A nanobody against a SLAP domain-containing protein, edit by edit

A histidine sits beside an isoleucine on one strand of a SLAP domain-containing protein from Bacilli, and our starting nanobody reaches this pair with two of its loops. The site spreads from there across neighboring strands and into a loop rich in lysine and glutamine. Nothing here is measured: every structure and every outcome is a computed prediction.

The target, which may be one domain of the full protein: MTQTLQFEAAWDKTIANKDREKIKQEFIRVKENLSKEEKIQFTTLGHAINHKGELLVTVLVHNTSNSDFTFHHDTIQYHANGELIAGHIFTIPRLVIEKETSIPWTFIFPKQQILKKEIPSNGVILINKTSISGGFPSSTTDR

The starting nanobody: DVQLVESGGGLVQPGGSLRLSCAASESIFSIKLMAWYRQGPGEQRELVAVIFPGDETGYADSVKGRFTISRDNAKNMVYLLMSNLRPEDTAVYYCNRNNEDPWGQGTQVTVSS

Backbone model:
Amino acid sequence: MTQTLQFEAAWDKTIANKDREKIKQEFIRVKENLSKEEKIQFTTLGHAINHKGELLVTVLVHNTSNSDFTFHHDTIQYHANGELIAGHIFTIPRLVIEKETSIPWTFIFPKQQILKKEIPSNGVILINKTSISGGFPSSTTDR
Amino acid sequence: DVQLVESGGGLVQPGGSLRLSCAASESIFSIKLMAWYRQGPGEQRELVAVIFPGDETGYADSVKGRFTISRDNAKNMVYLLMSNLRPEDTAVYYCNRNNEDPWGQGTQVTVSS
Repeated sequence: MTQTLQFEAAWDKTIANKDREKIKQEFIRVKENLSKEEKIQFTTLGHAINHKGELLVTVLVHNTSNSDFTFHHDTIQYHANGELIAGHIFTIPRLVIEKETSIPWTFIFPKQQILKKEIPSNGVILINKTSISGGFPSSTTDR
Repeated sequence: DVQLVESGGGLVQPGGSLRLSCAASESIFSIKLMAWYRQGPGEQRELVAVIFPGDETGYADSVKGRFTISRDNAKNMVYLLMSNLRPEDTAVYYCNRNNEDPWGQGTQVTVSS
């Protein structure tokens, strides 16, 4: 497996050692089962609501492709118990996820983008979800 | 920039129905999500319903089962069909792409006996 774990610079400076080790163990646990068919995948690490009512969803972002990835007008959804909890369009130019690299990140959904008052555990992040089952665009948008 | 024009609001009795419309200045094909928000008197704007490019939808608990978001690609329109309206649904309703500027003028919905 060539997948590596990195930390974005600000994360790297501020993360507690306990949390860093926990993320490392989660990466080791999942890296052998990452799909080669999906370029960007997510492993949920947790969620929280801050004092502003914003939903913070912390994930490992897995770039299993052979090119760098940056979020640019990407639609991100958080689903739990079969329900859509929140959706938002993200552009994150400071986060460049190198090829074959996993990196922790927190998506912050504004209060006005949250549909549910109760937020179950074990939610998942989906990117650019479509209704087309089994179909993927043959042309890539990895540039 | 996308320009958005809301219409279809009005005064209705409790239990009544309205259909709101949102005309977008750009092709809806270029929009990754569209949503309806509402703002009642003295309240913060809140999300009511969302629709994604694949026609998956989501609803706030307060309106689920009563409101339906939809779109018509041929007409470049997004709709909110509101049924079984209650006084607490009284608000100015806005459509928006991602809770970002620019906002339209909104359309007033008033539910009163």

Residues are numbered sequentially along each chain, without an antibody numbering scheme. The histidine and isoleucine are the target's H88 and I89, met by L33 from the nanobody's CDR1 loop and N98 from CDR3. CDR2 lies over the target's T75, Q77 and L84, while the framework meets the loop from Q112 to K116. Each variant is made from, and compared with, the best design so far, which we call the template.

We begin with E56K in CDR2. The nanobody's E56 hydrogen-bonds to the target's Q77 and forms a salt bridge with its K129. The variant ranks worse, and no reliable binding pose emerges. The likely reason is the reversed charge, which would put one lysine against another where there was an attraction.

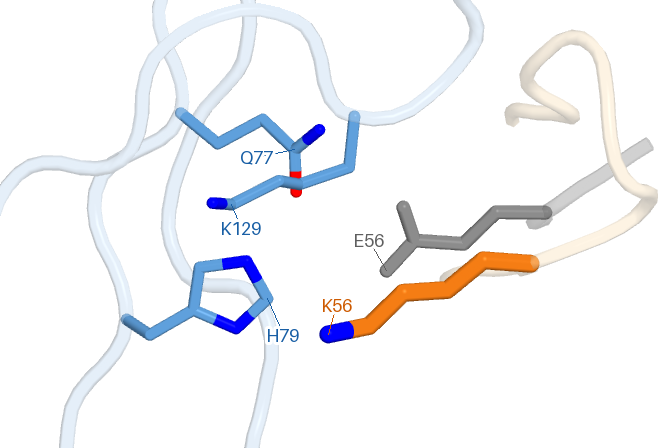
E56K near the target's Q77, H79 and K129, with the old side chain in gray, the new one in orange and target residues in blue. Throughout, dashed lines are the polar contacts of just the one model drawn; a bond that most other predictions lack is treated as absent in the text.

F52L/G54A also changes CDR2. F52 rests on the target's T75, Q77 and L84, while G54 only grazes its S131. The ranking hardly moves, and we keep the template. Leucine may preserve some of phenylalanine's hydrophobic contact, but the pose is too uncertain to show it.

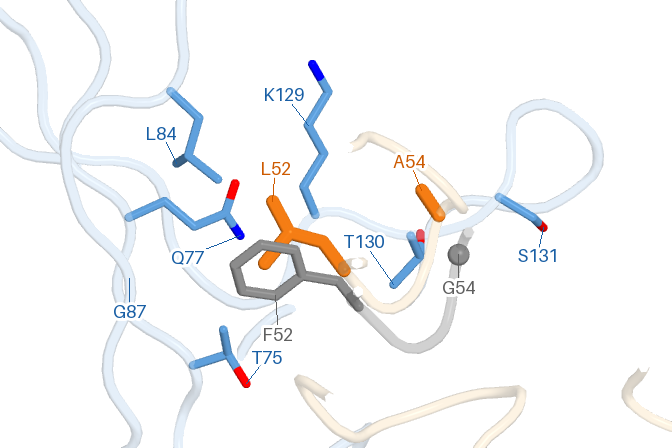
F52L/G54A with the target's T75, Q77, L84 and S131.

N98Q lengthens a CDR3 side chain by one carbon. N98 sits against the target's H88 and I89, and hydrogen-bonds to H88, Q113 and the backbone of I89. The modelled interaction is about as strong as before, so the template stands. Glutamine keeps these contacts except the bond to Q113, with small shifts elsewhere. Its matching amide group probably explains the tolerance.

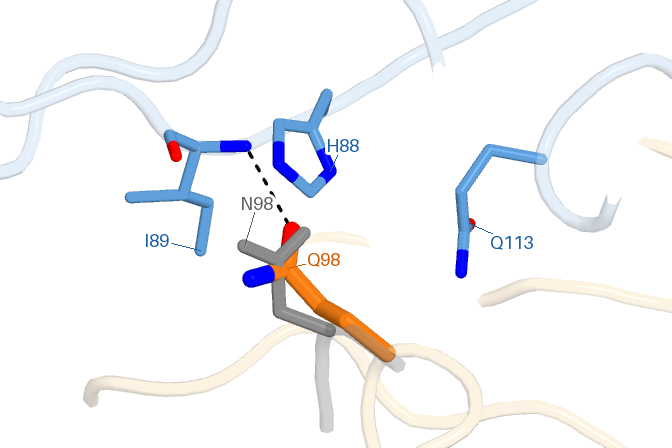
N98Q beside the target's H88, I89 and Q113.

G58F/N98Y puts an aromatic ring at that same position and another in CDR2, where G58 brushes the target's L84 and L115. The pair is computed to be unfavorable, and its pose is unsettled. Phenylalanine may need more room than glycine leaves, or tyrosine may fail to replace the amide's hydrogen bonds.

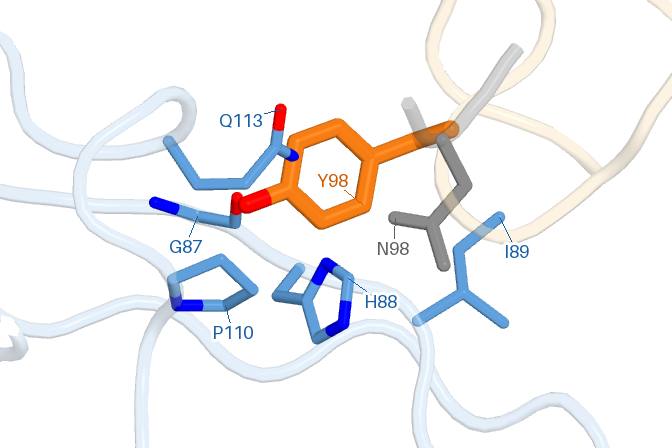
N98Y overlaid on the template's pose, near the target's H88, I89 and Q113.

G58A/N99I adds just a methyl group at that glycine and replaces N99, which leans from CDR3 on the target's Q112 and Q113. The result is a predicted loss, with no dependable pose. A branched hydrophobic residue may suit two glutamines poorly, though crowding at position 58 could also be responsible.

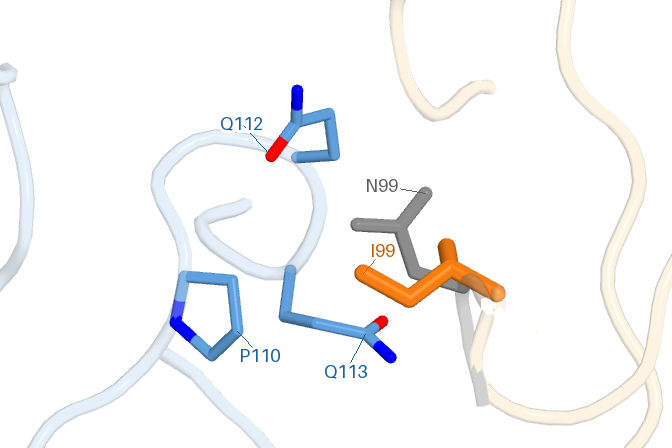
N99I next to the target's P110, Q112 and Q113.

F29A/Y59G removes two aromatic side chains. F29, in CDR1, has no consistent contact with the target, and Y59, in CDR2, hydrogen-bonds through its backbone to the target's K116. The modelled interaction gets much stronger, and this variant becomes the template.

A29 stays clear of the target, and G59 keeps the backbone bond, which needs no side chain. The nanobody's D61 now packs against the target's K116 and gains hydrogen bonds to the backbones of L115 and K117, while its Y37 loses packing with Q112. The framework may be settling more closely onto this loop, but we cannot tell which edit is responsible.

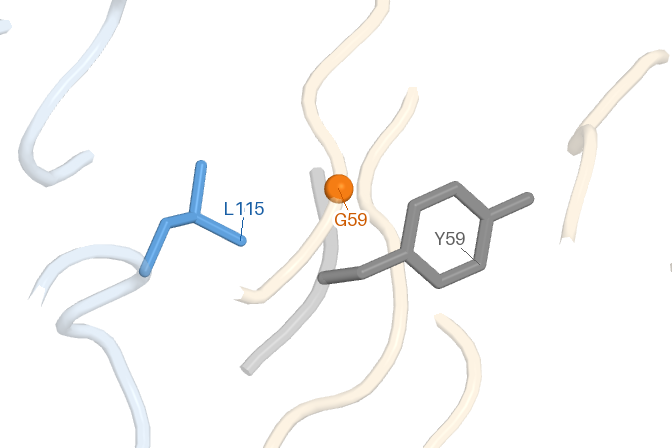
Y59G beside the target's L115.

F52N puts a small polar side chain in place of the ring that, in this template, covers the target's T75, Q77, L84 and G87. It ranks far worse, and the nanobody can no longer be placed with confidence. As the only edit, it accounts for the loss, probably because asparagine cannot supply the broad nonpolar surface that this patch favors.

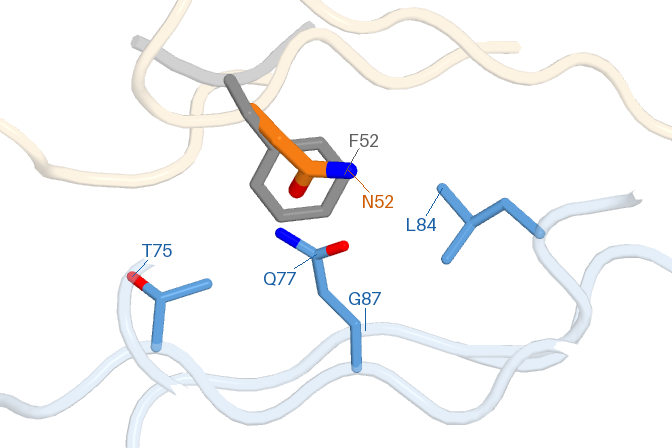
F52N over the target's T75, Q77, L84 and G87.

In L33G/D55Y, L33 is the CDR1 residue lying against the target's H88 and I89, and D55 is a CDR2 residue with no lasting contact. The edits are expected to hurt badly, and the pose is unresolved. Removing the leucine would leave a gap over the histidine and isoleucine, a plausible cause, although the tyrosine may contribute.

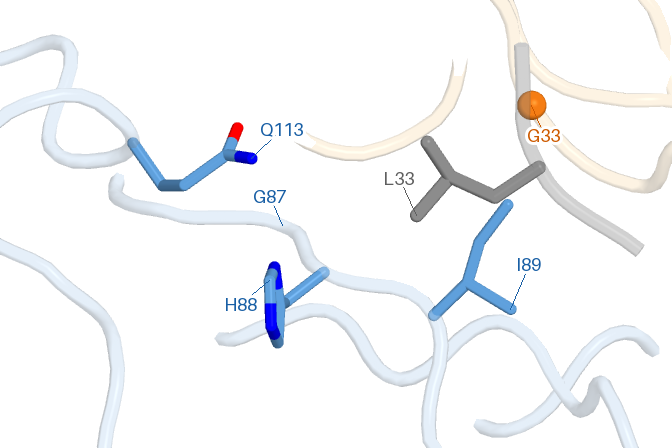
L33G with the target's G87, H88, I89 and Q113.

F52Q/T57V tries a longer amide in place of the ring and changes T57, which only skims the target's L84 and S138. The predicted loss is large, with no trustworthy pose. This resembles F52N and fits a preference for a hydrophobic residue at 52, but the valine's share is unknown.

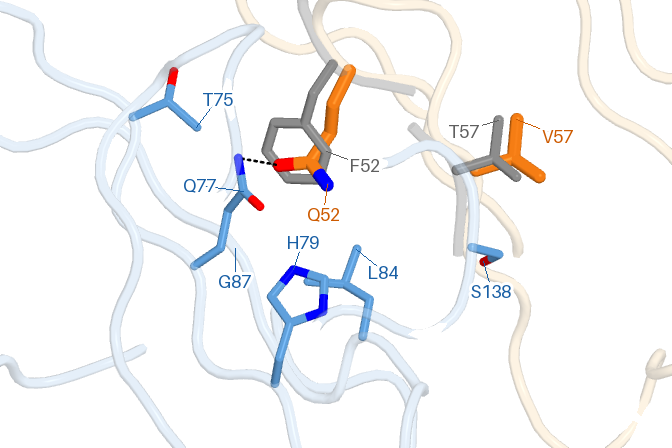
F52Q/T57V among the target's T75, Q77, L84 and S138.

G58F/N98T again places phenylalanine near the target's L84 and L115, now with threonine replacing the asparagine that bonds to H88, I89 and Q113. The modelled interaction gets much weaker and the pose is uncertain. Threonine is shorter and lacks the amide that asparagine and glutamine share, so it may miss those bonds. The bulk at 58 is an equally possible cause.

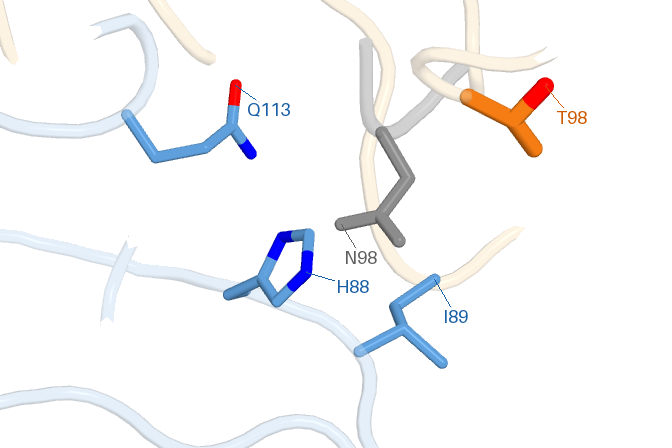
N98T overlaid on the template's pose, beside the target's H88, I89 and Q113.

K32L changes a CDR1 lysine that lies along the target's H73 and hydrogen-bonds to its backbone. This lone edit is computed to be strongly unfavorable and yields no convincing pose. Leucine has no side-chain hydrogen-bond donor, so hydrophobic contact alone appears to be a poor substitute here.

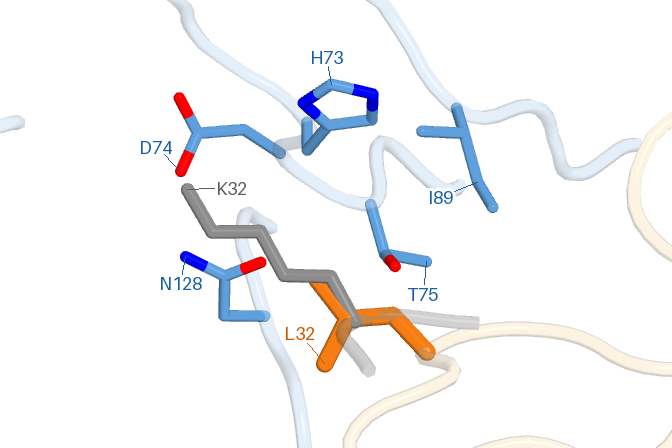
K32L near the target's H73, D74 and T75.

T57P/G58L alters adjacent CDR2 residues, both in light contact with the target's L84, with T57 also near S138 and G58 near L115. The variant ranks far below the template and has no clear pose. Proline may distort the backbone, and leucine may be too large. Every variant enlarging G58 has lost ground, though always with a second edit present.

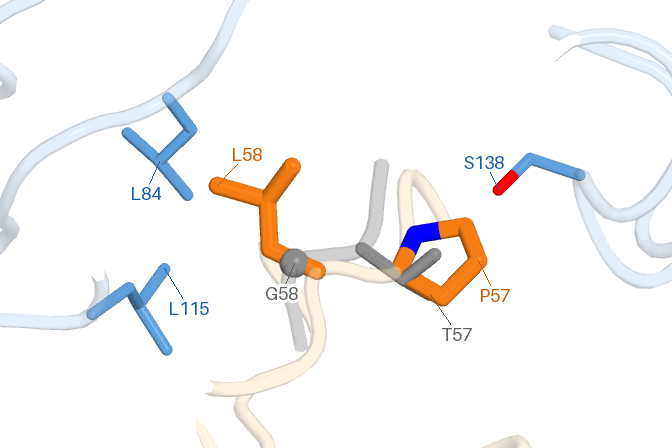
T57P/G58L overlaid on the template's pose, with the target's L84, L115 and S138.

D55G/N99D removes an acid from a position without stable contacts and adds one at N99, which in this template rests on the target's Q113. The outcome is a large predicted loss, with the pose in doubt. Aspartate keeps asparagine's shape, so the contacts offer little explanation. The new charge, or a looser CDR2 with glycine, could be the cause.

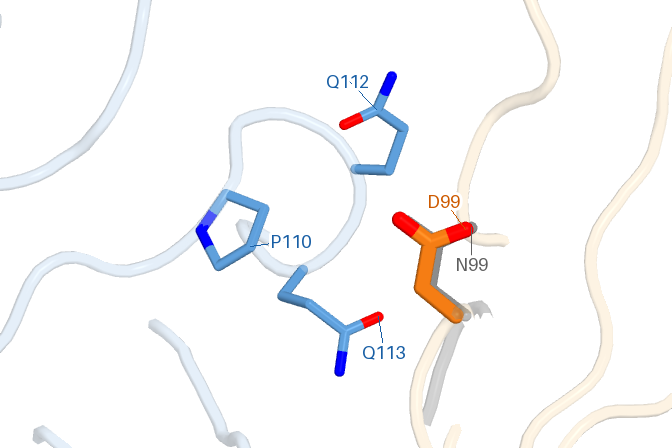
N99D beside the target's P110, Q112 and Q113.

L33P/D55S returns to the leucine on the target's H88 and I89, again paired with the noncontacting D55. The modelled interaction weakens sharply, and no firm pose is found. Proline reaches less far than leucine and constrains the backbone. Both losses involving L33 fit a need for its packing, but both also remove D55.

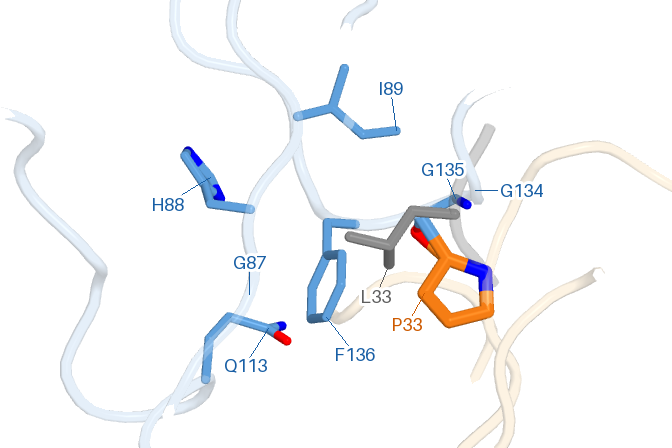
L33P near the target's H88, I89 and Q113.

E56W/N98W puts tryptophan at two polar contacts, the glutamate that meets the target's Q77 and K129 and the asparagine that meets H88, I89 and Q113. It ranks much worse, and its placement is unreliable. The rings would remove a salt bridge and probably disrupt several hydrogen bonds, so either could be costly.

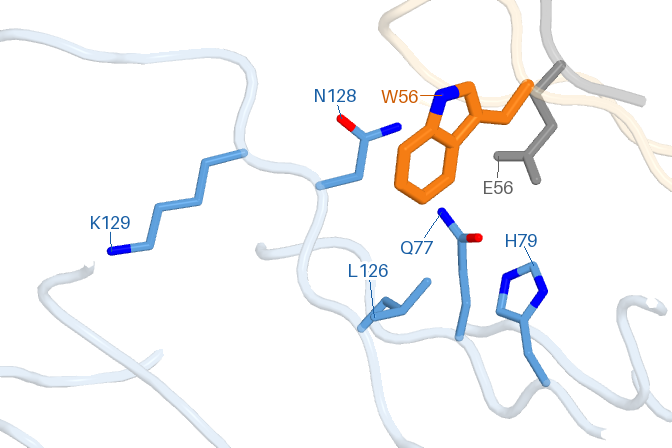
E56W with the target's Q77, N128 and K129.

M34L changes a CDR1 residue that follows L33 but makes no regular contact with the target. The edit is expected to help, and it joins the template. Leucine makes no regular contact either, so the interface does not explain the gain. Different packing inside the nanobody might steady the loop that carries K32 and L33.

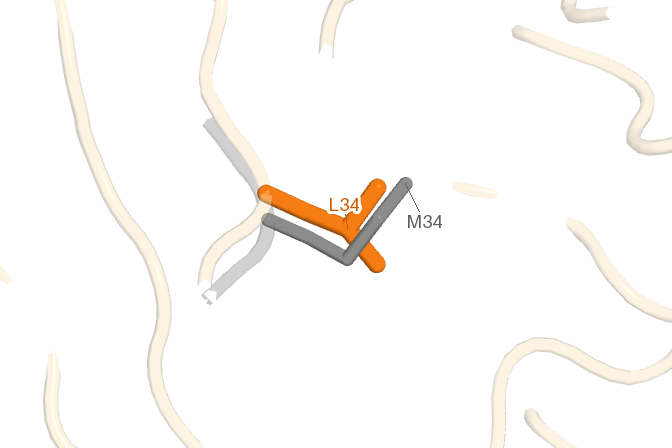
M34L, with no target residue close enough to be drawn.

P53I/G59Y replaces a CDR2 proline that lightly touches the target's K129, T130 and S131, and restores tyrosine where G59 bonds through its backbone to K116. This is a predicted gain, and both edits are carried forward.

I53 has no persistent contact, and Y59 keeps the backbone bond. The nanobody's Q44 gains a hydrogen bond to the target's K111, and its K64 forms a salt bridge with E83 while also approaching the like-charged K116. Meanwhile, its V50 loses contact with the target's L115, and its D61 loses the bond to K117. A small repositioning may explain the gain, but neither edit can be credited alone. Since improved variants have carried both glycine and tyrosine at 59, that side chain seems open to change.

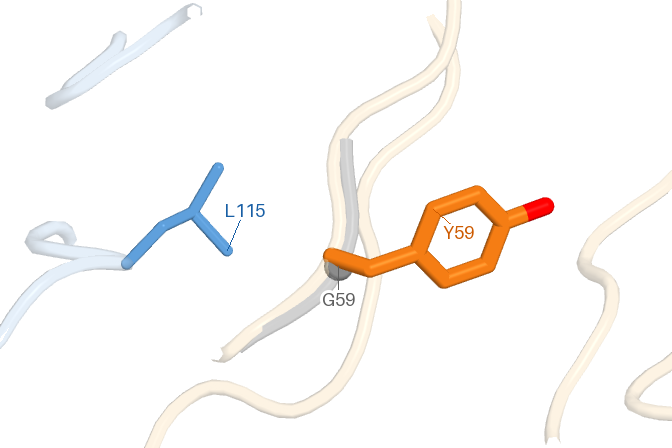
G59Y beside the target's L115.

F52Y/E56W adds a hydroxyl to the ring on the target's T75, Q77 and L84, and replaces the glutamate bonded to Q77 and K129. The modelled interaction is far weaker. Y52 retains all three packing contacts, whereas W56 only leans on K129, without the salt bridge or the hydrogen bond. The nanobody's D61 also loses its packing on the target's K116. The missing glutamate is the likelier cause, in line with E56K, though the hydroxyl is not tested alone.

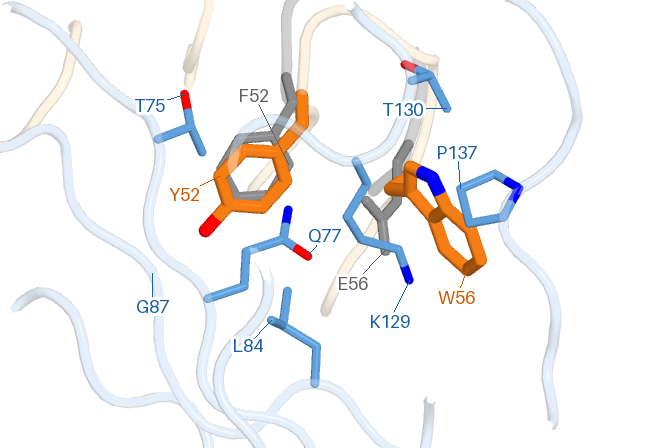
F52Y/E56W with the target's T75, Q77, L84 and K129.

The best design overall is therefore the starting nanobody with F29A/M34L/P53I, with position 59 back at tyrosine. It ranks far better than the start, and its interface is predicted with confidence.

Its sequence: DVQLVESGGGLVQPGGSLRLSCAASESIASIKLLAWYRQGPGEQRELVAVIFIGDETGYADSVKGRFTISRDNAKNMVYLLMSNLRPEDTAVYYCNRNNEDPWGQGTQVTVSS

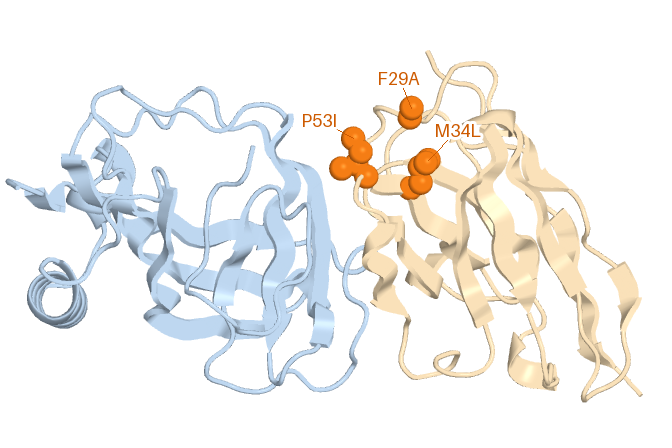
The final complex, with the target in pale blue, the nanobody in pale orange and the side chains that differ from the start as orange spheres.

The predictions favor keeping the nanobody's main contacts. Single edits give the clearest evidence, pointing to a hydrogen-bond donor like K32 for the backbone of the target's H73, a large hydrophobic side chain like F52 over its T75, Q77 and L84, and an acid like E56 for its Q77 and K129. At the target's H88 and I89, they favor an amide at 98, either asparagine or glutamine, and less certainly leucine at 33. Along the target's loop, the best model uses the nanobody's Y37, L47 and N99 around Q113, and its D61 and the backbone of 59 at K116.

The predictions argue against leucine at 32, a polar amide at 52 and a positive charge or tryptophan at 56. Paired edits also suggest avoiding anything larger than glycine at 58, rings at 98, and isoleucine or aspartate at 99. The three lasting edits all sit where the final design makes no steady contact, so the models favor preserving the side chains that meet this target and adjusting the residues around them.